# Stepwise changes to an antibody Fv against a YgjP-like protein

The target was a YgjP-like metallopeptidase domain-containing protein from Methanomicrobia.

Target sequence: MHQLVLIDEGKPLRLYRSSFEMNRACVGRGRETFIRWYREHARTILENRINRYKDRFAVQPTDLKVLDLKYRWGSCSQDGTLNFHWKTILAPMTVVDYIVVHEMAHLIEHNHTPEFWDLVGTVLSDYEKRKEWLERNGKYLDI

Starting Fv, numbered sequentially along the heavy and light chains: VH: QVQLQESGPGLVAPSQSLSITCTVSGFLSRFQRDNWVRQPPGKGLEWLGMIFGDGDALYNSALKSRLSISKDNSKSQVFLKMNSLHTDDTARYYCARTLKPSETYWGQGTTVTVSS VL: DIVLTQSPASLSASVGETVTITCRASGNILIALAWYQQKQGKSPQLLVYYASNLVDGVPSRFSGSGSGTQYSLKINSLQPDDFGSYYCQHLLRYPLTFGGGTKLEIK

Co-folded model of the target and the binder:
């Protein structure tokens, strides 16, 4: 959890030296300011997590999109685009990694077959624990 | 349209080093992968290694101790270096760029002969 | 490392015939298999990705099939332009090994 510091000039919100700095003019709309920051930065965060696992999958994504998905944390389209809900980055990073690895595995296995889960488990041996956390806590992820 | 062209030394003596440059024109992607593949005369294709868009490289395990792959994005170039050459390293060397599963583009290849 | 075994290593056929080339993987590669065609003196050209999907512009007389450890490339009604060498390559995990190749020659 980062501290929040108020500043008098500059961007509505930035992360600097492990603290969020919010412009005082935005304090009355603090939640909306954070949501905008997370939506704008989720792509970069997710790209970094994809890069962490890129050598574990020979088939690479063709593109990365951050969306407001209605019923899921992520998806993999047939052309190899990985899609993620922007709220994904509100989870612990170990759970974000699970979601990323899950969608990267769909580049090779489209269905949740035993082979799909074997592939996920080869990359993340504790994936079941991360999956369980998401099932229990995912609906509460919000700012 | 992506186009690749290899440029190499042609003839190299045994025990020396081989350096090949792949110049790539066209589309760039952060998810691109550039592969090196060789083909000895009359033989099949052998995957040598690849480099990711961010500069990390992976190698054929049998050749890893002798291979180095690098890139210069500002010049749109990918480099292959192989040390301690043997006559068995005589081959046509290709670079290939993969943008997505359906799109892999190959250079025409350059022949390298290792002979004294 | 996953080893790909192609068969036959060479094959003679006449124009108009149908041929099948096989590729066997030493481990499960799911659908992560590509087929390449290489004409004499030319670079390899991608024909099939994900085991069965044709690259745009590849004639429909080509078809790929298989999953797991067994894969095939079928060429119906061979044309003169189809003679050359064919290679499978897996794309599951590194290293991205190739099969030994199949040389398809005119009878």
């Amino acid at each position: 959890m980062h501290q929040l510091v108020l500043i008098d000039e500059g961007k509505p919100l930035r992360l600097y030296r492990s603290s969020f700095e919010m412009n005082r003019a935005c304090v009355g709309r603090g939640r909306e300011t954070f949501i905008r920051w997370y939506r704008e930065h989720a792509r970069t965060i997710l790209e970094n997590r994809i890069n962490r696992y890129k050598d574990r999958f020979a088939v690479q994504p063709t593109d990365l999109k951050v969306l407001d998905l209605k019923y899921r944390w992520g998806s993999c389209s047939q052309d190899g685009t990985l899609n993620f809900h922007w709220k994904t980055i509100l989870a612990p990073m170990t759970v974000v990694d699970y979601i990323v690895v899950h969608e990267m595995a769909h580049l090779i296995e489209h269905n949740h077959t035993p082979e799909f889960w074997d592939l996920v488990g080869t990359v993340l041996s504790d994936y079941e624990k991360r999956k369980e956390w998401l099932e229990r806590n995912g609906k509460y992820l919000d700012i | 349209q992506v186009q690749l062209q290899e440029s190499g030394p042609g003839l190299v003596a045994p025990s020396q080093s081989l350096s090949i440059t792949c110049t790539v024109s066209g589309f760039l992607s952060r998810f691109q992968r550039d592969n090196w593949v060789r083909q000895p005369p009359g033989k099949g294709l052998e995957w040598l290694g690849m480099i990711f868009g961010d500069g990390d490289a992976l190698y054929n395990s049998a050749l890893k101790s002798r291979l180095s792959i690098s890139k210069d994005n500002s010049k749109s170039q990918v480099f292959l270096k192989m040390n301690s050459l043997h006559t068995d390293d005589t081959a046509r060397y290709y670079c290939a760029r993969t943008l997505k599963p359906s799109e892999t583009y190959w250079g025409q290849g350059t022949t390298v002969t290792v002979s004294s | 490392d996953i080893v790909l075994t192609q068969s036959p290593a060479s094959l003679s056929a006449s124009v108009g015939e149908t041929v099948t080339i096989t590729c066997r993987a030493s481990g499960n590669i799911l659908i992560a298999l590509a087929w390449y065609q290489q004409k004499q003196g030319k670079s390899p050209q991608l024909l099939v990705y994900y085991a069965s999907n044709l690259v745009d512009g590849v004639p429909s007389r080509f078809s790929g099939s298989g999953s797991g450890t067994q894969y095939s490339l079928k060429i119906n009604s061979l044309q003169p332009d189809d003679f050359g060498s064919y290679y499978c390559q897996h794309l599951l995990r590194y290293p991205l090994t190739f099969g030994g190749g199949t040389k398809l020659e005119i009878k």

All structures and binding outcomes described here came from computation rather than experiment.

## Step 1. Heavy D54Y and light N28S/Y50F

In the starting design, heavy D54 formed a salt bridge with target K54, and light N28 grazed target E115. Light Y50 rested on target V59 and hydrogen-bonded to the L107 backbone. Together, the three changes were predicted to be strongly deleterious. No reliable complex emerged. Losing the carboxylate or the tyrosine hydroxyl could have been responsible, but their effects were not separated.

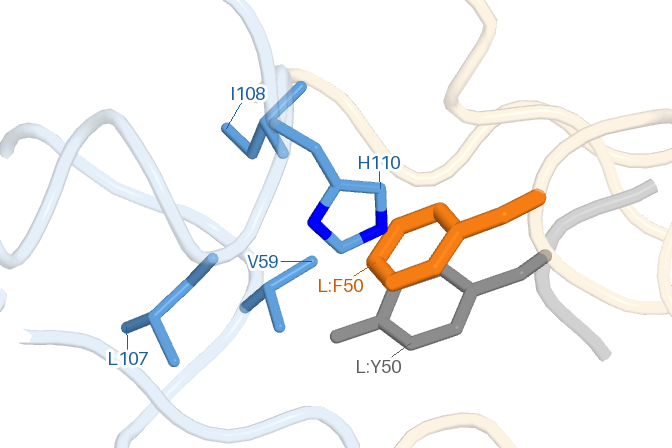
Light Y50F near target V59, L107, I108 and H110, with the old side chain gray, the new one orange and target residues blue. Here and below, any dashes link polar atoms that lie close in one sampled model; only those that persist from model to model count as bonds in the text.

## Step 2. Heavy F52E and light I31T/Y50I

Heavy F52 lay against target K54 and D55, light I31 brushed target I108 and H110, and light Y50 engaged target V59 and L107. Predicted affinity fell sharply, and the binding geometry was uncertain. Glutamate may have repelled target D55, and isoleucine could not supply the tyrosine's hydrogen bond, although no single change could be blamed.

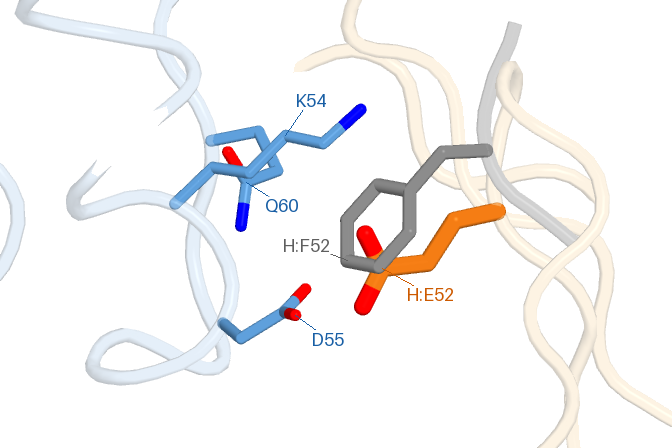
Heavy F52E beside target K54, D55 and Q60.

## Step 3. Light I31Y

Light I31 made only marginal contact with target I108 and H110. Tyrosine was expected to reduce affinity relative to the starting design. The ring only skimmed target E109, while heavy R33 gained a hydrogen bond to target Q60. These contacts did not explain the decline.

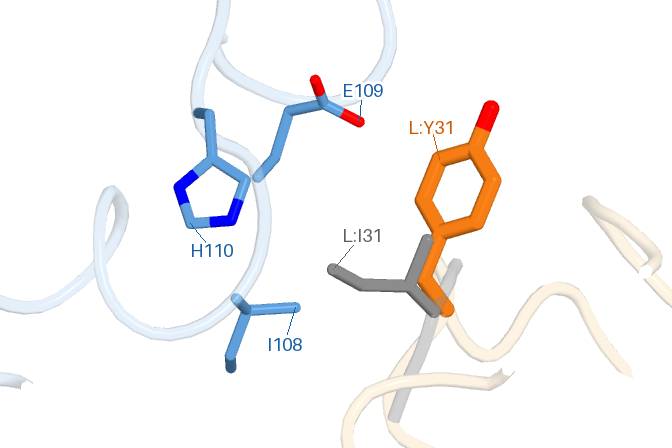
Light I31Y with target I108, E109 and H110.

## Step 4. Heavy F52W

The ring of heavy F52 covered K54 and D55 on a target helix. Enlarging it was predicted to be neutral, and the change was not kept. Tryptophan met the same residues, suggesting that phenylalanine already provided the useful packing surface.

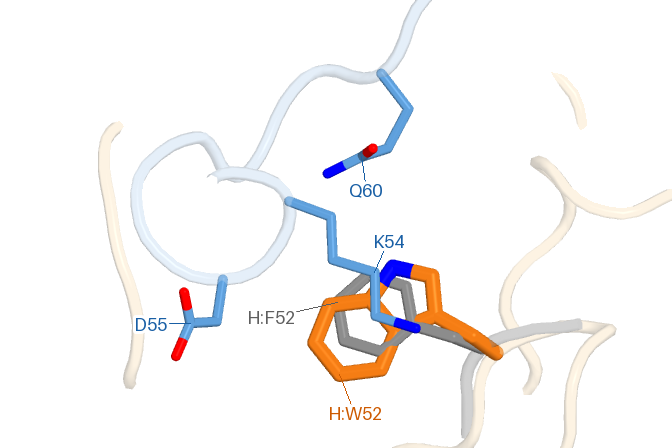
Heavy F52W alongside target K54, D55 and Q60.

## Step 5. Heavy F31W

Heavy F31 sat against target P61, D63 and L64, where a loop led into a strand. Tryptophan was predicted to be very harmful. The variant could not be placed reliably on the target, perhaps because the larger ring was difficult to accommodate in the starting interface.

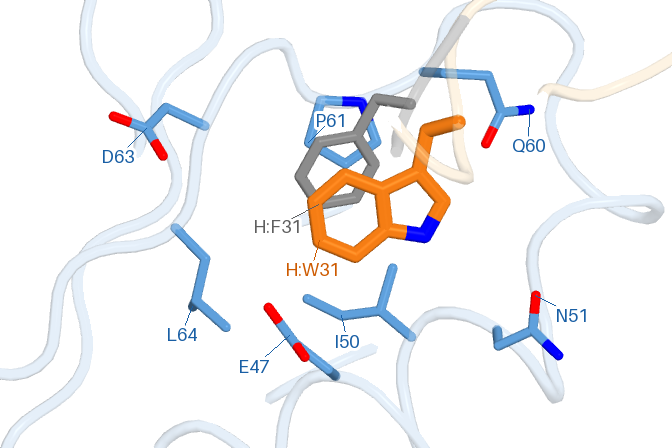
Heavy F31W among target E47, I50, N51, P61, D63 and L64.

## Step 6. Heavy F31S

The same phenylalanine, in contact with target P61, D63 and L64, was changed to serine. A large fall in predicted affinity followed, with no dependable model of the complex. A small polar side chain probably could not replace the ring's packing against proline and leucine.

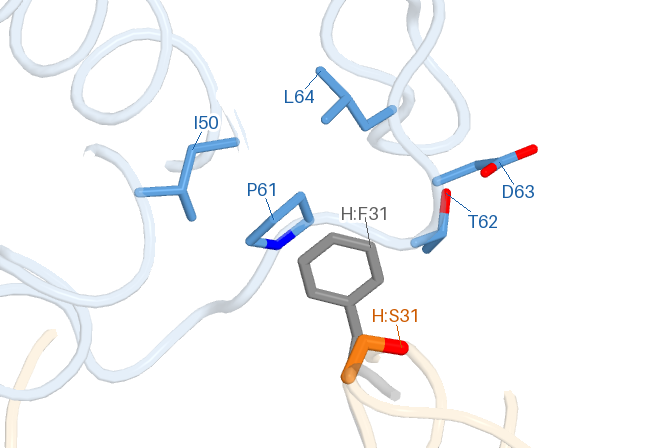
Heavy F31S, superimposed on the earlier design's pose, near target I50, P61, T62, D63 and L64.

## Step 7. Heavy D56N

Heavy D56 leaned on target K54 and formed a salt bridge with it. Asparagine was expected to reduce affinity greatly, so the starting design remained the current lead. The variant's binding mode was unresolved. Because the amide preserved size but removed charge, this version of the interface appeared to depend on the ion pair.

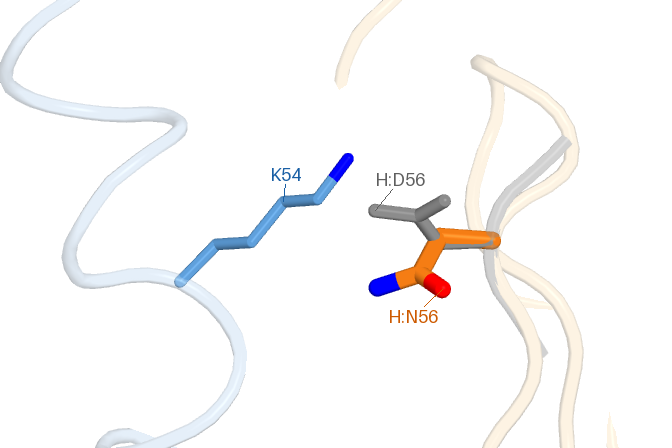
Heavy D56N next to target K54.

## Step 8. Heavy R33Y

Heavy R33 hydrogen-bonded to the backbone of target A58 and lay along Q60 in the same loop. Predicted affinity rose with tyrosine, and this variant became the current lead.

Heavy Y33 kept the Q60 contact without the backbone bond. Heavy R30 gained a hydrogen bond to target N48 and contact with N51, heavy F31 exchanged target D63 for E47, and heavy F52 lost its packing against target D55. The benefit may have come from this resettling of the first heavy-chain binding loop against the target helix.

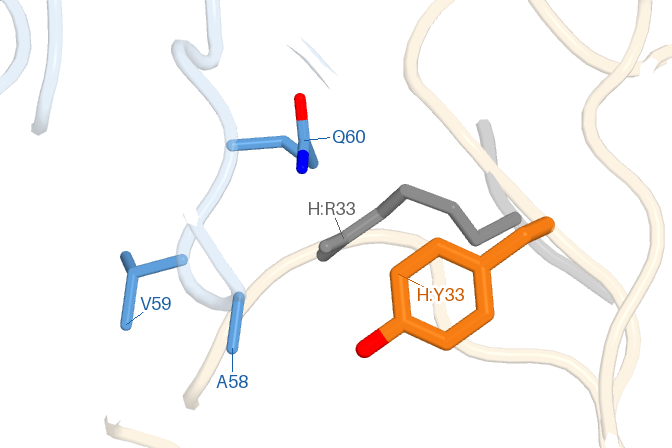
Heavy R33Y beside target A58, V59 and Q60.

## Step 9. Heavy F31M

In the current lead, heavy F31 touched target E47, I50, N51, K54 and P61. Methionine was predicted to be deleterious and was not retained. It contacted target P61, T62 and D63, leaving the helix. Heavy R30 also lost helix contacts and approached the like-charged target R43, although light Y50 added packing against target L107 and H110. A flexible chain seemed less able than a ring to bridge helix and loop.

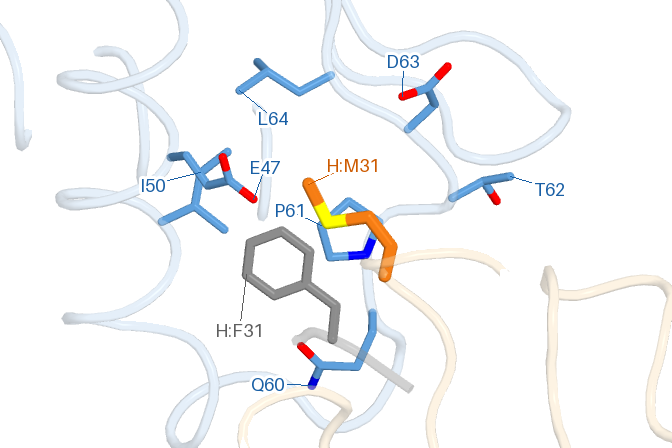
Heavy F31M with target E47, I50, P61, T62 and D63.

## Step 10. Heavy D54Y

Heavy D54, a salt-bridge partner of target K54, was now changed alone. Predicted affinity dropped far below that of the current lead, and no trustworthy pose was obtained. Lost charge pairing, added bulk or both were likely causes, and may also have contributed in step 1.

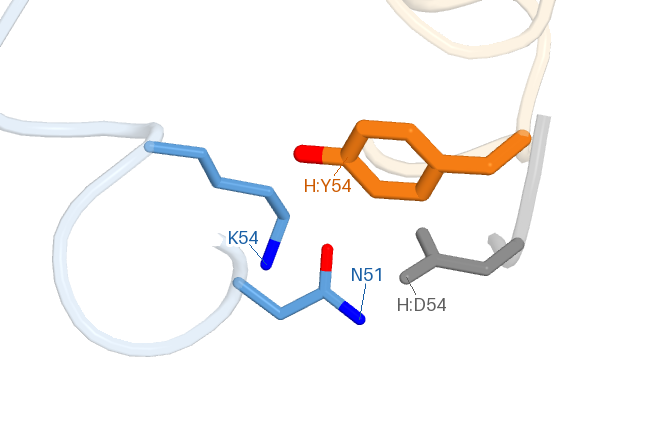
Heavy D54Y near target N51 and K54.

## Step 11. Light R93F

Light R93 scarcely reached target A58. Phenylalanine was expected to enhance affinity and was carried forward. Both the new ring and light L92 settled against target L119. Light Y94 gained a hydrogen bond to the target K54 backbone, light Y50 traded its bond to target L107 for packing against I108, and heavy Y33 drew away from target Q60. Covering the hydrophobic L119 plausibly drove the gain.

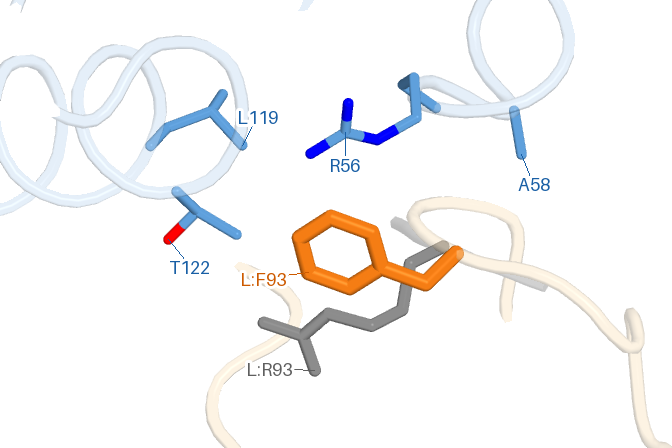
Light R93F among target R56, A58, L119 and T122.

## Step 12. Heavy F31W

Heavy F31 now rested against target E47, I50 and P61. This time tryptophan was predicted to be harmless but offered no advantage, so the current lead stood. It preserved those contacts and added target L64. The contrast with step 5 suggested that heavy R33Y, light R93F or both had made the larger ring tolerable.

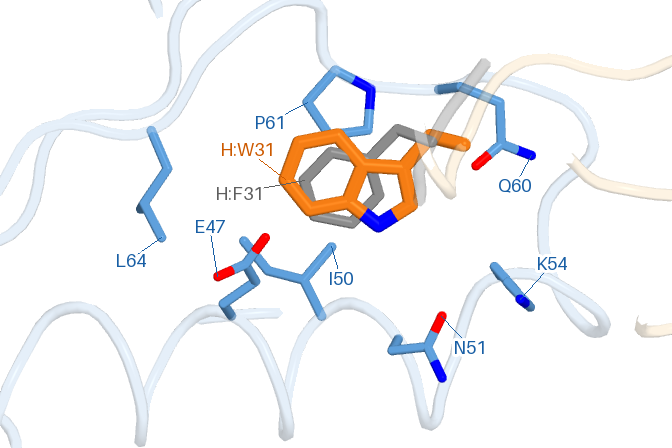
Heavy F31W beside target E47, I50, N51, P61 and L64.

## Step 13. Light L91Y

Light L91 had only glancing contact with target A58 and V59. The change was predicted to be beneficial and joined the current lead. Tyrosine packed against V59, probably because its longer side chain filled space that leucine had left open. Heavy F31 regained target N51 and K54, and heavy Y33 regained target Q60, whereas the contacts acquired by light Y50, L92 and Y94 in step 11 were lost.

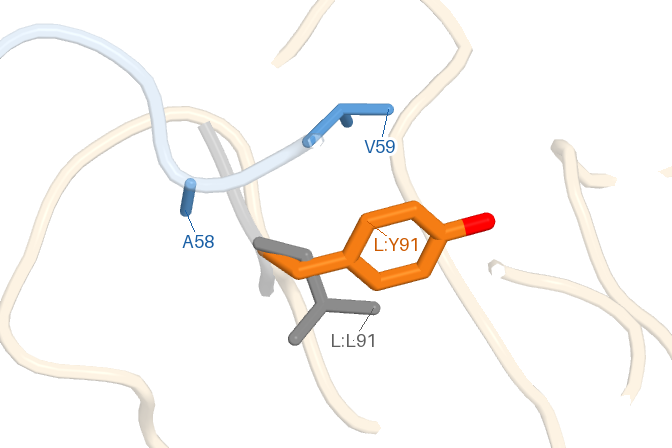
Light L91Y next to target A58 and V59.

## Step 14. Heavy F31W/Y33Q/D56N

Heavy F31 contacted target E47, I50, N51, K54 and P61, heavy Y33 lay on target Q60, and heavy D56 formed its salt bridge with target K54. The combination was predicted to be helpful, and all three changes were kept.

Heavy W31 spanned target E47, I50, P61, D63 and L64 and hydrogen-bonded to N51. Heavy Q33 maintained contact with target Q60, while heavy N56 hardly met target K54. Heavy R30 lost its contacts with target N48 and N51 and moved near R43.

The indole's broad packing and hydrogen bond, possibly eased by the slimmer glutamine, may have offset the lost salt bridge. Credit could not be assigned individually, but two changes predicted to be very harmful in the starting design were accommodated here.

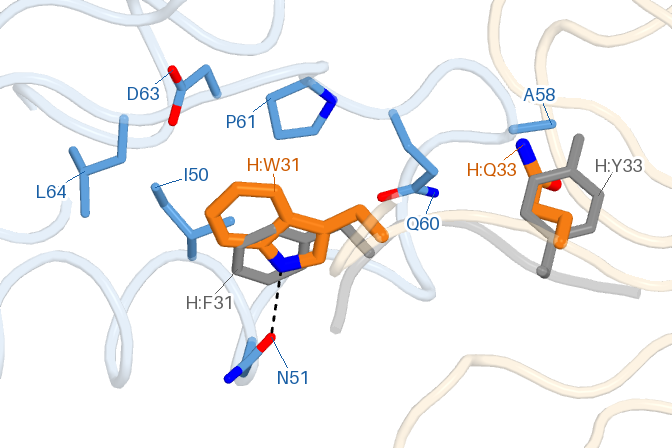
Heavy F31W/Y33Q with target I50, N51, A58, Q60, P61, D63 and L64.

## Step 15. Heavy W31L

Heavy W31 reached from target E47, I50 and N51 across to P61, D63 and L64. With leucine, predicted affinity fell, and tryptophan was retained. Only the P61 contact survived. Heavy R30 moved away from target R43, but that apparently did not compensate for the lost packing and hydrogen bond.

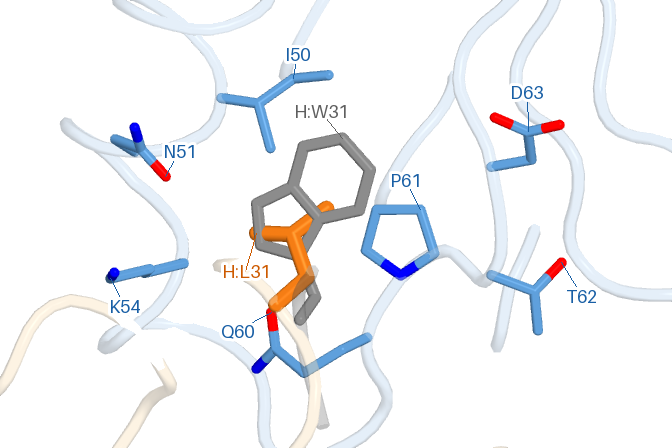
Heavy W31L near target I50, N51, Q60, P61 and D63.

## Final design

The best design was that of step 14, carrying heavy F31W/R33Q/D56N and light L91Y/R93F. Its predicted affinity was far above that of the starting Fv, and its interface was modelled with confidence.

Final sequence: VH: QVQLQESGPGLVAPSQSLSITCTVSGFLSRWQQDNWVRQPPGKGLEWLGMIFGDGNALYNSALKSRLSISKDNSKSQVFLKMNSLHTDDTARYYCARTLKPSETYWGQGTTVTVSS VL: DIVLTQSPASLSASVGETVTITCRASGNILIALAWYQQKQGKSPQLLVYYASNLVDGVPSRFSGSGSGTQYSLKINSLQPDDFGSYYCQHYLFYPLTFGGGTKLEIK

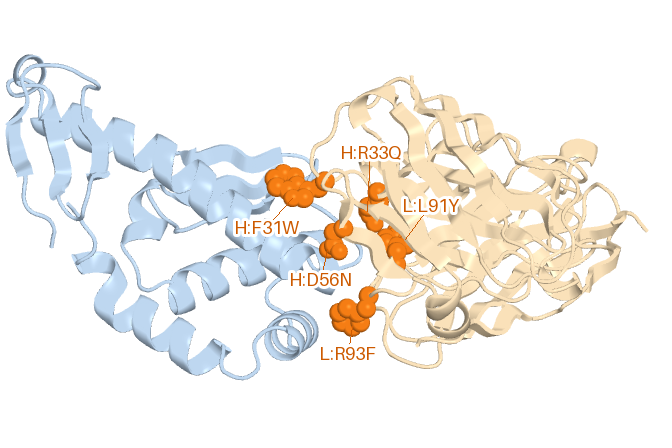
The whole final complex, with the target pale blue, the Fv pale orange and side chains differing from the start as orange spheres.

## What the predictions favored

On the heavy chain, the predictions favored an aromatic residue at position 31, between target I50 and P61. Serine, methionine and leucine fared worse, and tryptophan depended on its surroundings. Target K54 and D55 were suited by an aromatic ring at heavy 52, with aspartate rather than tyrosine at heavy 54 to pair with the lysine. Removing the charge at heavy 56 was tolerated only in a later combination. Heavy 33, facing target Q60, did well as tyrosine or, in that combination, glutamine.

On the light chain, the predictions favored aromatic residues that reached hydrophobic partners: Y91 on target V59 and F93 on target L119. Tyrosine at light 31 found no such partner and was best avoided. Light Y50 and L92 hydrogen-bonded to the target backbone at L107 and A58 and seemed worth preserving, as did the salt bridge from heavy R30 to target E47, although none was tested in isolation.